# Side chains at a minibinder interface with a nucleotidyltransferase domain

The target is a polymerase beta nucleotidyltransferase domain-containing protein from Bacillota, possibly a single domain of it: MVLDISDIYAEIKNIAAKYENIQKVMLFGSRARGDNREKSDIDIAVFPKECPFEQEAAFWLEIEDIDTLLKFDIAVINEDTERELIENIERDGVLLYGQDQKKV

The starting design is a minibinder of 64 residues: QNQNQQLIKIINKIILPFLFNRFKKKLSEIKDEAKRSPDEEEMRRKKRSLRNSMKAILDFLILQ

The two are predicted to dock like this:
Amino acid sequence: MVLDISDIYAEIKNIAAKYENIQKVMLFGSRARGDNREKSDIDIAVFPKECPFEQEAAFWLEIEDIDTLLKFDIAVINEDTERELIENIERDGVLLYGQDQKKV
Amino acid sequence: QNQNQQLIKIINKIILPFLFNRFKKKLSEIKDEAKRSPDEEEMRRKKRSLRNSMKAILDFLILQ
Repeated sequence: MVLDISDIYAEIKNIAAKYENIQKVMLFGSRARGDNREKSDIDIAVFPKECPFEQEAAFWLEIEDIDTLLKFDIAVINEDTERELIENIERDGVLLYGQDQKKV
Repeated sequence: QNQNQQLIKIINKIILPFLFNRFKKKLSEIKDEAKRSPDEEEMRRKKRSLRNSMKAILDFLILQ
């Protein structure tokens, strides 16, 4: 059975919640804008507190275990991230997962 | 003296991103092929094989 896109987003949220150092995950790109094609990539931005590379690879592996053949484009947001990408996420991004709900 | 440990840490910081990016590229190629292939089982098998290779390397690097 092929997973619906909403099921994939729920899996991303469940996976992200396992990682203490992931503050936020945002959908961006055509799917966030709503102008995607059915086989368009799934573009997500991960906002970590820290970015130990071992945790990034483990997160990536869990994302790729999701039962889909759609491509994921996973951007880890840090101080080296291109400003244009950050602006696109700020303008069009859709929140998939966020830890900061606890601080309100 | 801990120069070997510092060197290993530096090598992992350089080598691991290259390996990670290579696996990402290979997986991207598999998923591009899947767009053209009706054999979904073969594509999932290729994906699983690649993911297992990456996990083995990651486990080795973490255990250091």

The binder's two helices lie against a helical stretch of the target and the loop that follows it. The target's helix presents nonpolar Phe53, Ala57, Trp60 and Leu61 alongside acidic Glu54, Glu64 and Asp65. Its loop runs from Ile66 to Leu70 and leads into a strand bearing Lys71.

All structures here are models, and every effect on binding is a computed estimate that no experiment has checked. Each step applies one or more swaps to the current lead, the best design so far, and is judged against it.

## The first helix

Q: Binder Asp32 forms a salt bridge with target Lys71. What follows from changing aspartate 32 to histidine?

A: The variant is inferior by the score and cannot be placed reliably on the target. Histidine is mostly uncharged at neutral pH, so the loss of the charge pair is a likely cause.

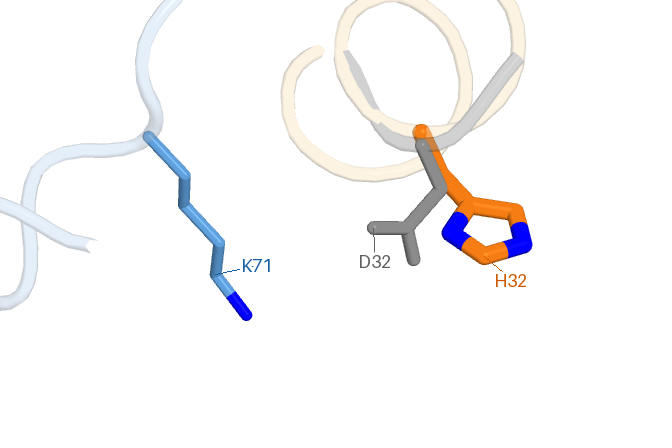
Aspartate 32 to histidine, with the old side chain in gray, the new one in orange and target Lys71 in blue. In every panel, a dashed line is a polar contact in that particular model; the description keeps to bonds found in a majority of the models.

Q: Binder Leu16 has no consistent contact with the target. Does changing leucine 16 to valine matter?

A: The two designs are about level by the score, so leucine stays. Valine makes no lasting contact either, which probably explains the indifference.

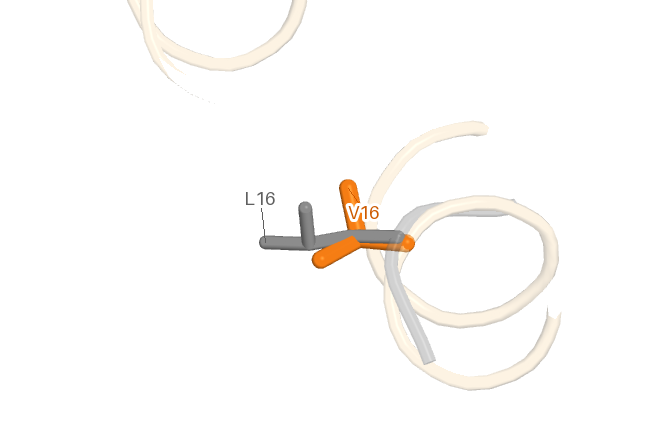
Leucine 16 to valine, with the old binder overlaid on the new pose and no target residue near enough to draw.

Q: This step changes lysine 24 to glutamine, leucine 27 to lysine and lysine 35 to methionine. Binder Lys24 rests on target Trp60, and Leu27 on Trp60 and Glu64, while Lys35 only grazes target Lys39, Asp41 and Lys71. How does the combination fare?

A: By the score it is inferior, and it is dropped. No dependable bound arrangement emerges. Putting a charge where leucine covers an aromatic ring may be costly, but the swaps cannot be judged separately.

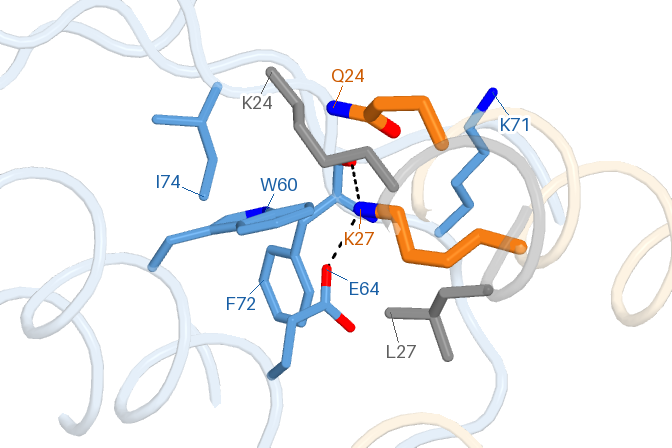
Leucine 27 to lysine and lysine 24 to glutamine, near target Trp60, Glu64 and Lys71.

## Around the target's loop

Q: Binder Lys31 pairs with target Glu64, lies against Leu69, Leu70 and Lys71, and hydrogen-bonds to the Leu70 backbone. Binder Lys47 bonds to the backbone of target Glu64, Ile66 and Thr68, and binder Arg51 pairs with target Asp65. What happens on changing lysine 31 to leucine, lysine 47 to tryptophan and arginine 51 to asparagine?

A: The score is essentially unchanged, and the starting design remains the current lead. Leu31 meets target Leu69 and Lys71, Trp47 spreads along the loop, and both Trp47 and Asn51 bond to the target's Glu64 backbone. Binder Lys55 takes over the bridge to Asp65, while binder Met43 leaves Leu69. Gains and losses may be cancelling.

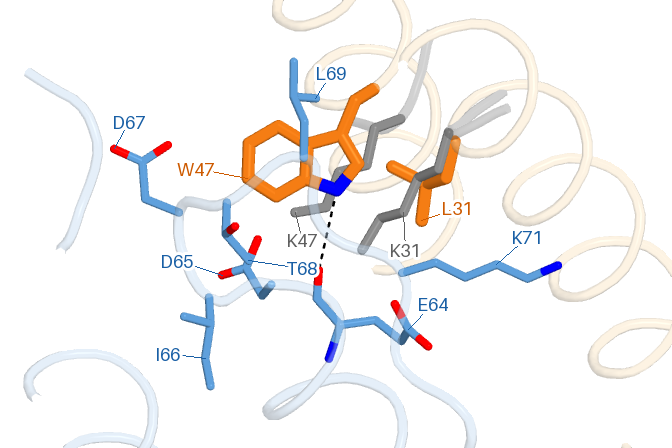
Lysine 47 to tryptophan and lysine 31 to leucine, beside target Glu64 through Leu69 and Lys71.

Q: Binder Arg51 leans on target Asp65 and forms a salt bridge with it. What does changing arginine 51 to lysine do?

A: It leaves the score about where it is, and arginine is retained. Lysine makes the same contacts, suggesting that either positive side chain serves here.

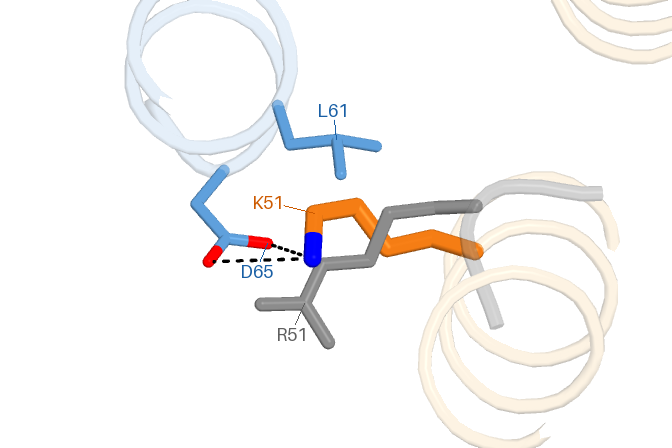
Arginine 51 to lysine, with target Leu61 and Asp65.

Q: Binder Lys31 has its bridge to target Glu64, its bond to the Leu70 backbone and its contacts from Leu69 to Lys71. What if the only swap is lysine 31 to leucine?

A: This variant is far superior by the score and becomes the current lead. Leu31 gives up the polar interactions and sits against target Leu69 and Lys71. Binder Lys47 now pairs with target Glu64, and binder Arg51 bonds to the target's Leu61 backbone. Leucine plausibly covers this greasy patch without the cost of stripping water from a charge. The earlier tie implies that the accompanying swaps at 47 and 51 together offset this benefit.

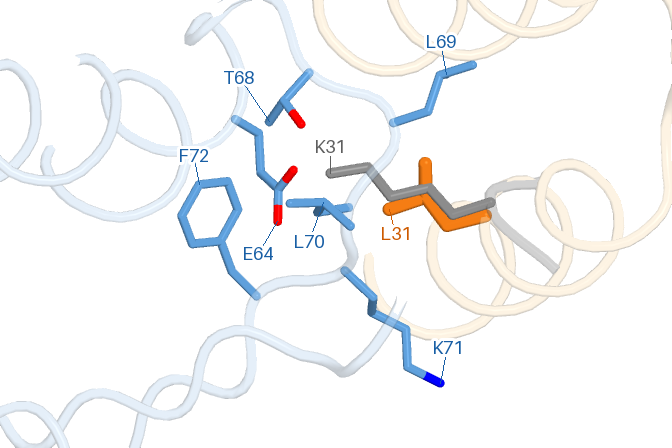
Lysine 31 to leucine, among target Glu64, Leu69, Leu70 and Lys71.

Q: Binder Met43 also lies on target Leu69. How does changing methionine 43 to isoleucine turn out?

A: Isoleucine is inferior by the score. It scarcely reaches Leu69, binder Lys35 loses a backbone hydrogen bond to target Lys39, and binder Arg51 parts from target Leu61. A shorter, branched side chain seems unable to match methionine's reach.

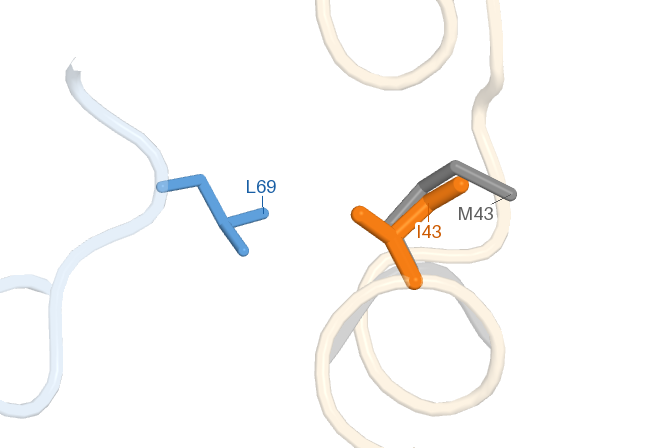
Methionine 43 to isoleucine, next to target Leu69.

Q: Binder Arg44 pairs with target Asp67 and touches Leu69, binder Lys47 holds target Glu64 and the loop backbone, and binder Ile62 touches target Glu54. What comes of changing arginine 44 to proline, lysine 47 to valine and isoleucine 62 to tryptophan?

A: The result is far inferior by the score, with no trustworthy placement on the target. Proline tends to disrupt helices, and valine cannot supply lysine's side-chain hydrogen bonds. Either could contribute, as could the bulk of tryptophan.

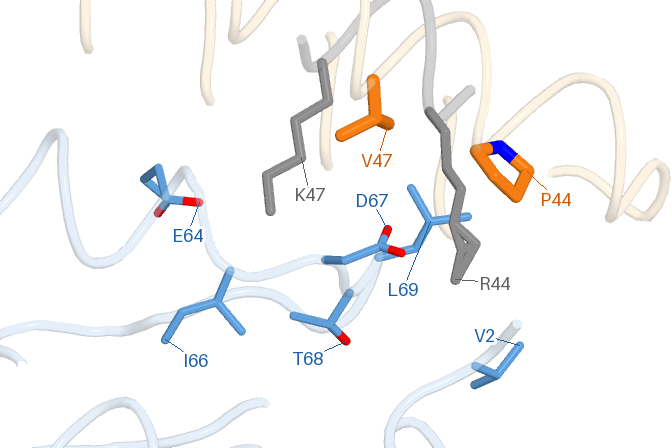
Lysine 47 to valine and arginine 44 to proline, overlaid on the earlier design's pose near target Glu64 and Ile66 through Leu69.

Q: In the current lead, binder Asp32 still pairs with target Lys71. What is the effect of changing aspartate 32 to tryptophan?

A: The swap proves inferior by the score. Trp32 finds no stable partner, and binder Ser28 loses its hydrogen bond to Lys71, although binder Leu58 gains contact with target Ala57. As with histidine, the missing negative charge is the likely problem.

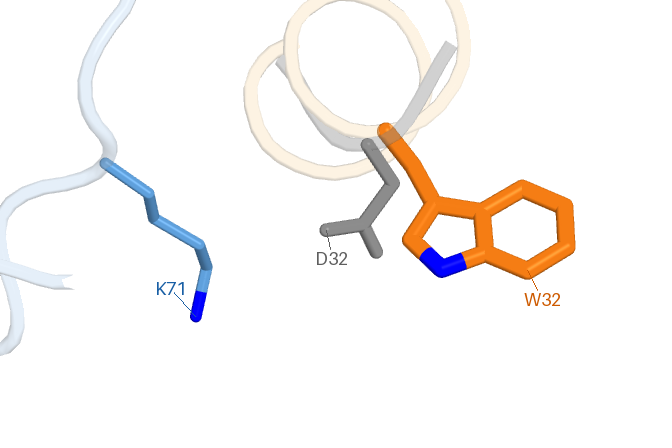
Aspartate 32 to tryptophan, beside target Lys71.

## The nonpolar surfaces

Q: Binder Phe20 sits against target Phe53, Ala57 and Trp60. Where does changing phenylalanine 20 to glycine leave the design?

A: It is far inferior by the score. Gly20 keeps none of those contacts, binder Leu16 and Pro17 come away from target Phe53, and binder Lys47 loses its bridge to target Glu64. The ring probably anchors this region, and glycine may also loosen the helix.

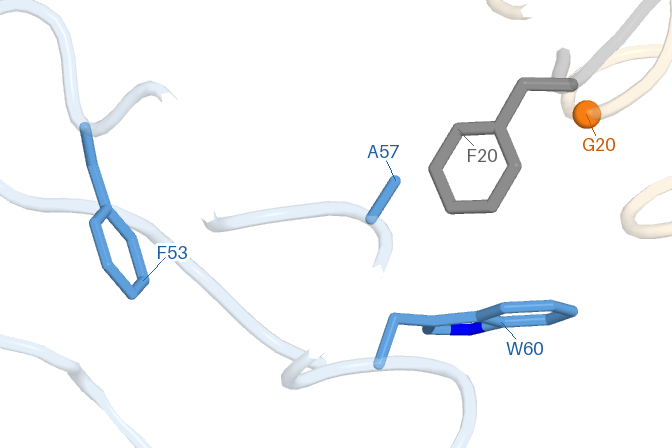
Phenylalanine 20 to glycine, facing target Phe53, Ala57 and Trp60.

Q: Binder Ala34 touches target Leu69. What results from changing alanine 34 to leucine?

A: By the score, leucine is far inferior. It still touches Leu69, and binder Leu58 gains target Ala57, but the backbone bond between binder Lys35 and target Lys39 disappears. These changes hardly explain so large a drop, though crowding in an alanine-sized space is one possibility.

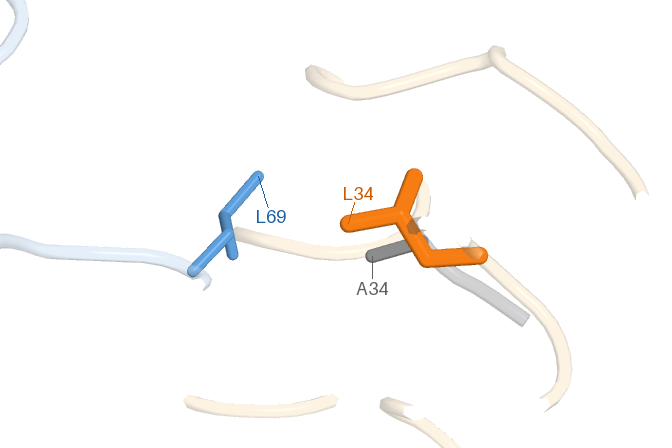
Alanine 34 to leucine, against target Leu69.

Q: Binder Leu58 contacts target Phe53 and Leu61. How does the design respond to changing leucine 58 to tyrosine?

A: The tyrosine variant is superior by the score and takes over as the current lead. Tyr58 lies across target Glu54, Ala57, Ala58 and Leu61 and hydrogen-bonds to the Glu54 backbone. Binder Leu16 also reaches Glu54, while binder Leu27 leaves target Trp60. The small alanines likely make room for a flat ring whose hydroxyl can find a polar partner.

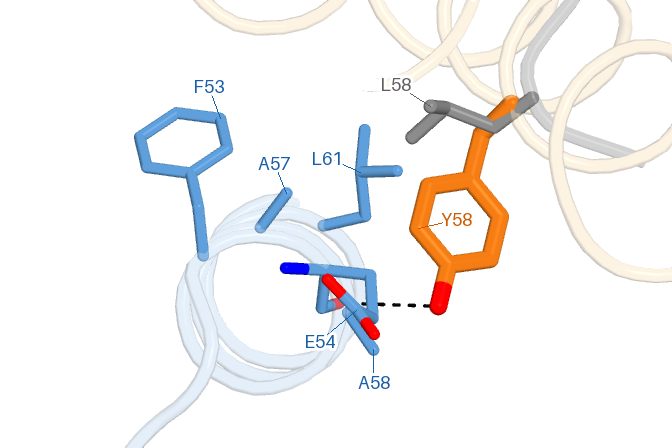
Leucine 58 to tyrosine, with target Phe53, Glu54, Ala57, Ala58 and Leu61.

Q: This step changes proline 17 to phenylalanine, lysine 26 to glutamate and leucine 27 to methionine. Binder Pro17 touches target Phe53, Lys26 has no regular partner on the target, and Leu27 touches target Glu64. What is the verdict?

A: Together the swaps are superior by the score, and all three enter the current lead. Phe17 and Met27 keep their predecessors' partners, Glu26 stays clear of the target, and binder Lys13 gains a salt bridge with target Glu54. Replacing proline may steady the helix and allow aromatic packing, but no single swap can claim the gain.

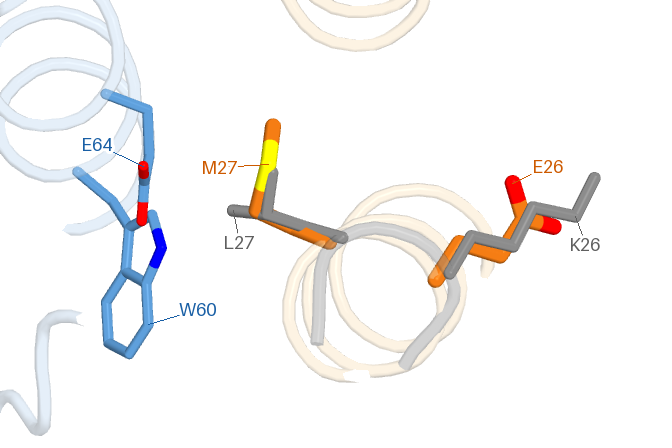
Leucine 27 to methionine and lysine 26 to glutamate, with target Trp60 and Glu64.

Q: Binder Lys55 just brushes target Leu61. What about changing lysine 55 to isoleucine?

A: This design is inferior by the score, even though Ile55 settles against Leu61. The contacts do not account for the result, and added nonpolar contact is evidently no guarantee of a gain.

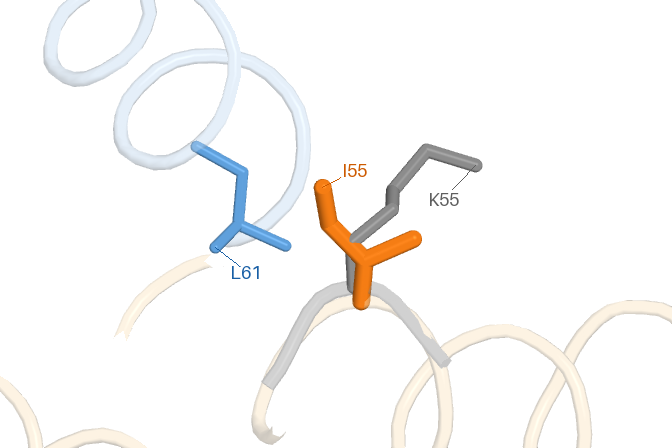
Lysine 55 to isoleucine, near target Leu61.

## The charged rim

Q: Binder Asp32 retains its salt bridge to target Lys71. How does changing aspartate 32 to glutamate compare?

A: The score shows little difference, so aspartate stays. Glu32 keeps the bridge and lies along Lys71, but also approaches the negative charge of target Asp41. Taken with histidine and tryptophan, this suggests that an acid of either length suits the position.

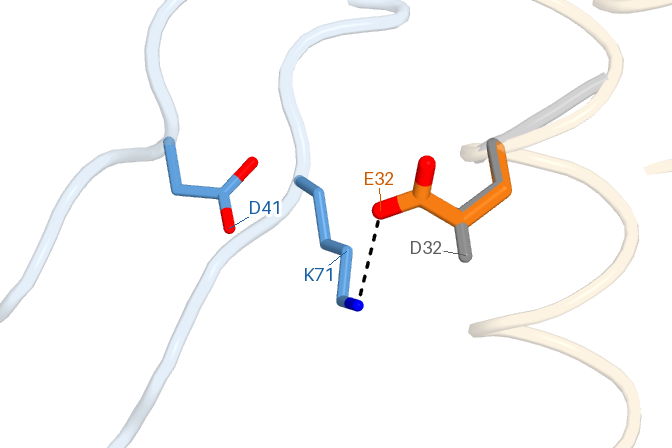
Aspartate 32 to glutamate, with target Asp41 and Lys71.

Q: Binder Glu40 hydrogen-bonds to the backbone of target Met1 and rests on Leu69. What happens when the charge is reversed, glutamate 40 to lysine?

A: The variant is comparable by the score and is not carried forward. Lys40 lacks the hydrogen bond and sits near the like charge of target Lys39, yet still covers Leu69. The side chain's carbon stem may count for more than its charge.

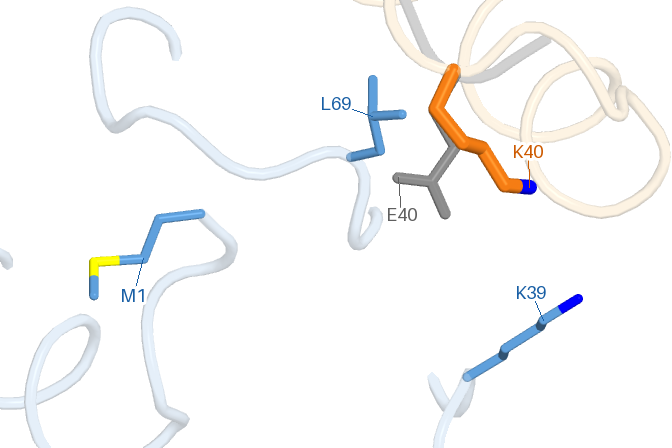
Glutamate 40 to lysine, among target Met1, Lys39 and Leu69.

## From the target's helix into its loop

Q: Binder Phe23 now rests on target Leu61 and Glu64. What does changing phenylalanine 23 to arginine bring?

A: Arginine is inferior by the score. It makes no persistent contact despite the nearby acid. Binder Lys24 gains a bridge to target Glu56, but binder Leu16 and Phe17 lose target Phe53, and Leu16 also loses target Glu54. The ring at 23 probably helps seat the first helix.

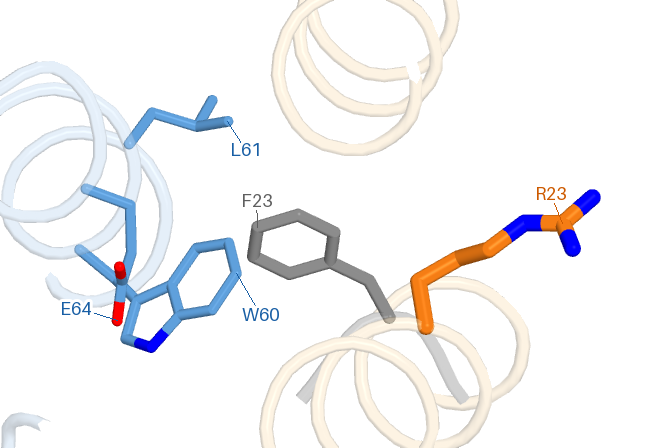
Phenylalanine 23 to arginine, near target Trp60, Leu61 and Glu64.

Q: Binder Met54 lies against target Leu61. How does changing methionine 54 to tryptophan fare?

A: It comes out far inferior by the score. Trp54 touches the same residue, so the contacts give no explanation. A large, rigid ring may fit poorly where flexible methionine can adapt.

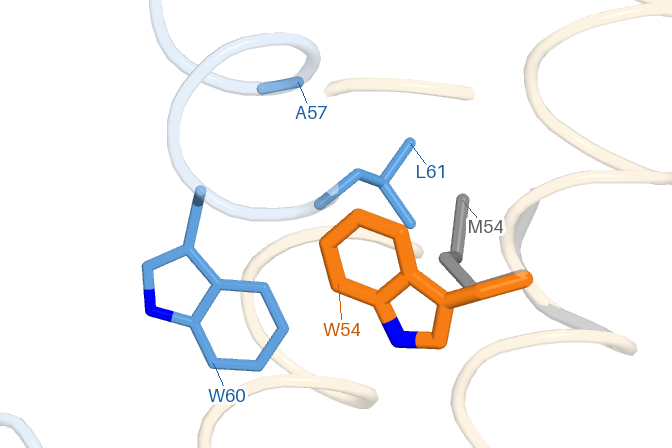
Methionine 54 to tryptophan, beside target Ala57, Trp60 and Leu61.

Q: Binder Leu31 touches target Leu69 and Lys71, binder Ala34 touches Leu69, and binder Lys47 holds target Glu64 and the backbone of Ile66 and Thr68. What follows from changing leucine 31 to lysine, alanine 34 to serine and lysine 47 to arginine?

A: The combination is inferior by the score, and the current lead stands. Lys31 pairs with target Glu64 and bonds to the Phe72 backbone, Arg47 bonds to the target's Leu69 backbone, and all three new residues touch Lys71. Despite gains elsewhere, including a bridge from binder Glu40 to target Lys39, binder Ser28 and Asp32 lose their hold on Lys71. Undoing the favorable leucine swap is a plausible cause, though this step does not isolate it.

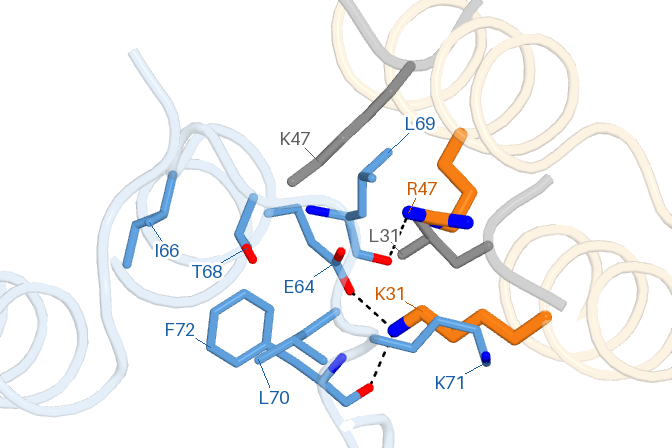
Lysine 47 to arginine and leucine 31 to lysine, with target Glu64, Leu69, Lys71 and Phe72.

## The whole interface

The best design of the series is far superior to the start by the score, and its interface is predicted with confidence. It carries lysine 31 to leucine, leucine 58 to tyrosine, proline 17 to phenylalanine, lysine 26 to glutamate and leucine 27 to methionine.

Its sequence is: QNQNQQLIKIINKIILFFLFNRFKKEMSEILDEAKRSPDEEEMRRKKRSLRNSMKAIYDFLILQ

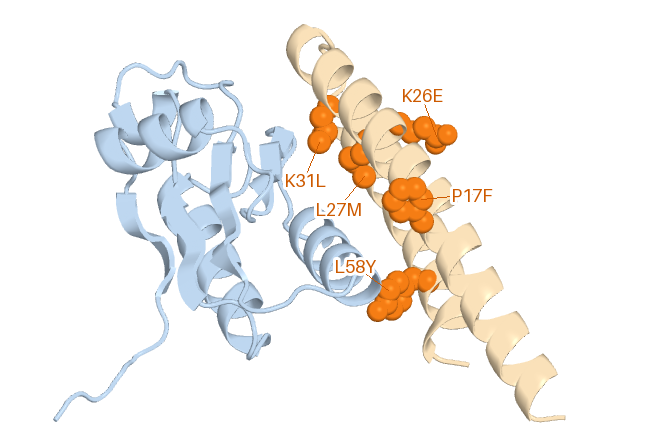
The final complex, with the target in pale blue, the binder in pale orange and side chains that differ from the start as orange spheres.

Along the target's helix, the predictions favor broad nonpolar cover. Binder Phe20 spans target Phe53, Ala57, Trp60 and Leu61, binder Phe23 and Met54 join it on Leu61, and binder Tyr58 combines ring packing with a bond to the target's backbone. Binder Phe17, Glu26 and Met27 are supported only as a group.

Around target Leu69, the models prefer closely fitted binder side chains: leucine at 31, a small alanine at 34 and a long methionine at 43. They also favor an acid at binder position 32, facing target Lys71. Binder Arg44 and Lys47 engage the target's acids and loop backbone and appear worth keeping, although neither is varied alone. Position 51 accepts arginine or lysine, and position 40 either charge.

For predicted binding, the swaps to avoid are those that remove the binder's rings at 20 or 23, put lysine at 31, drop the acid at 32, place isoleucine at 43 or 55, or add bulk at 34 or 54.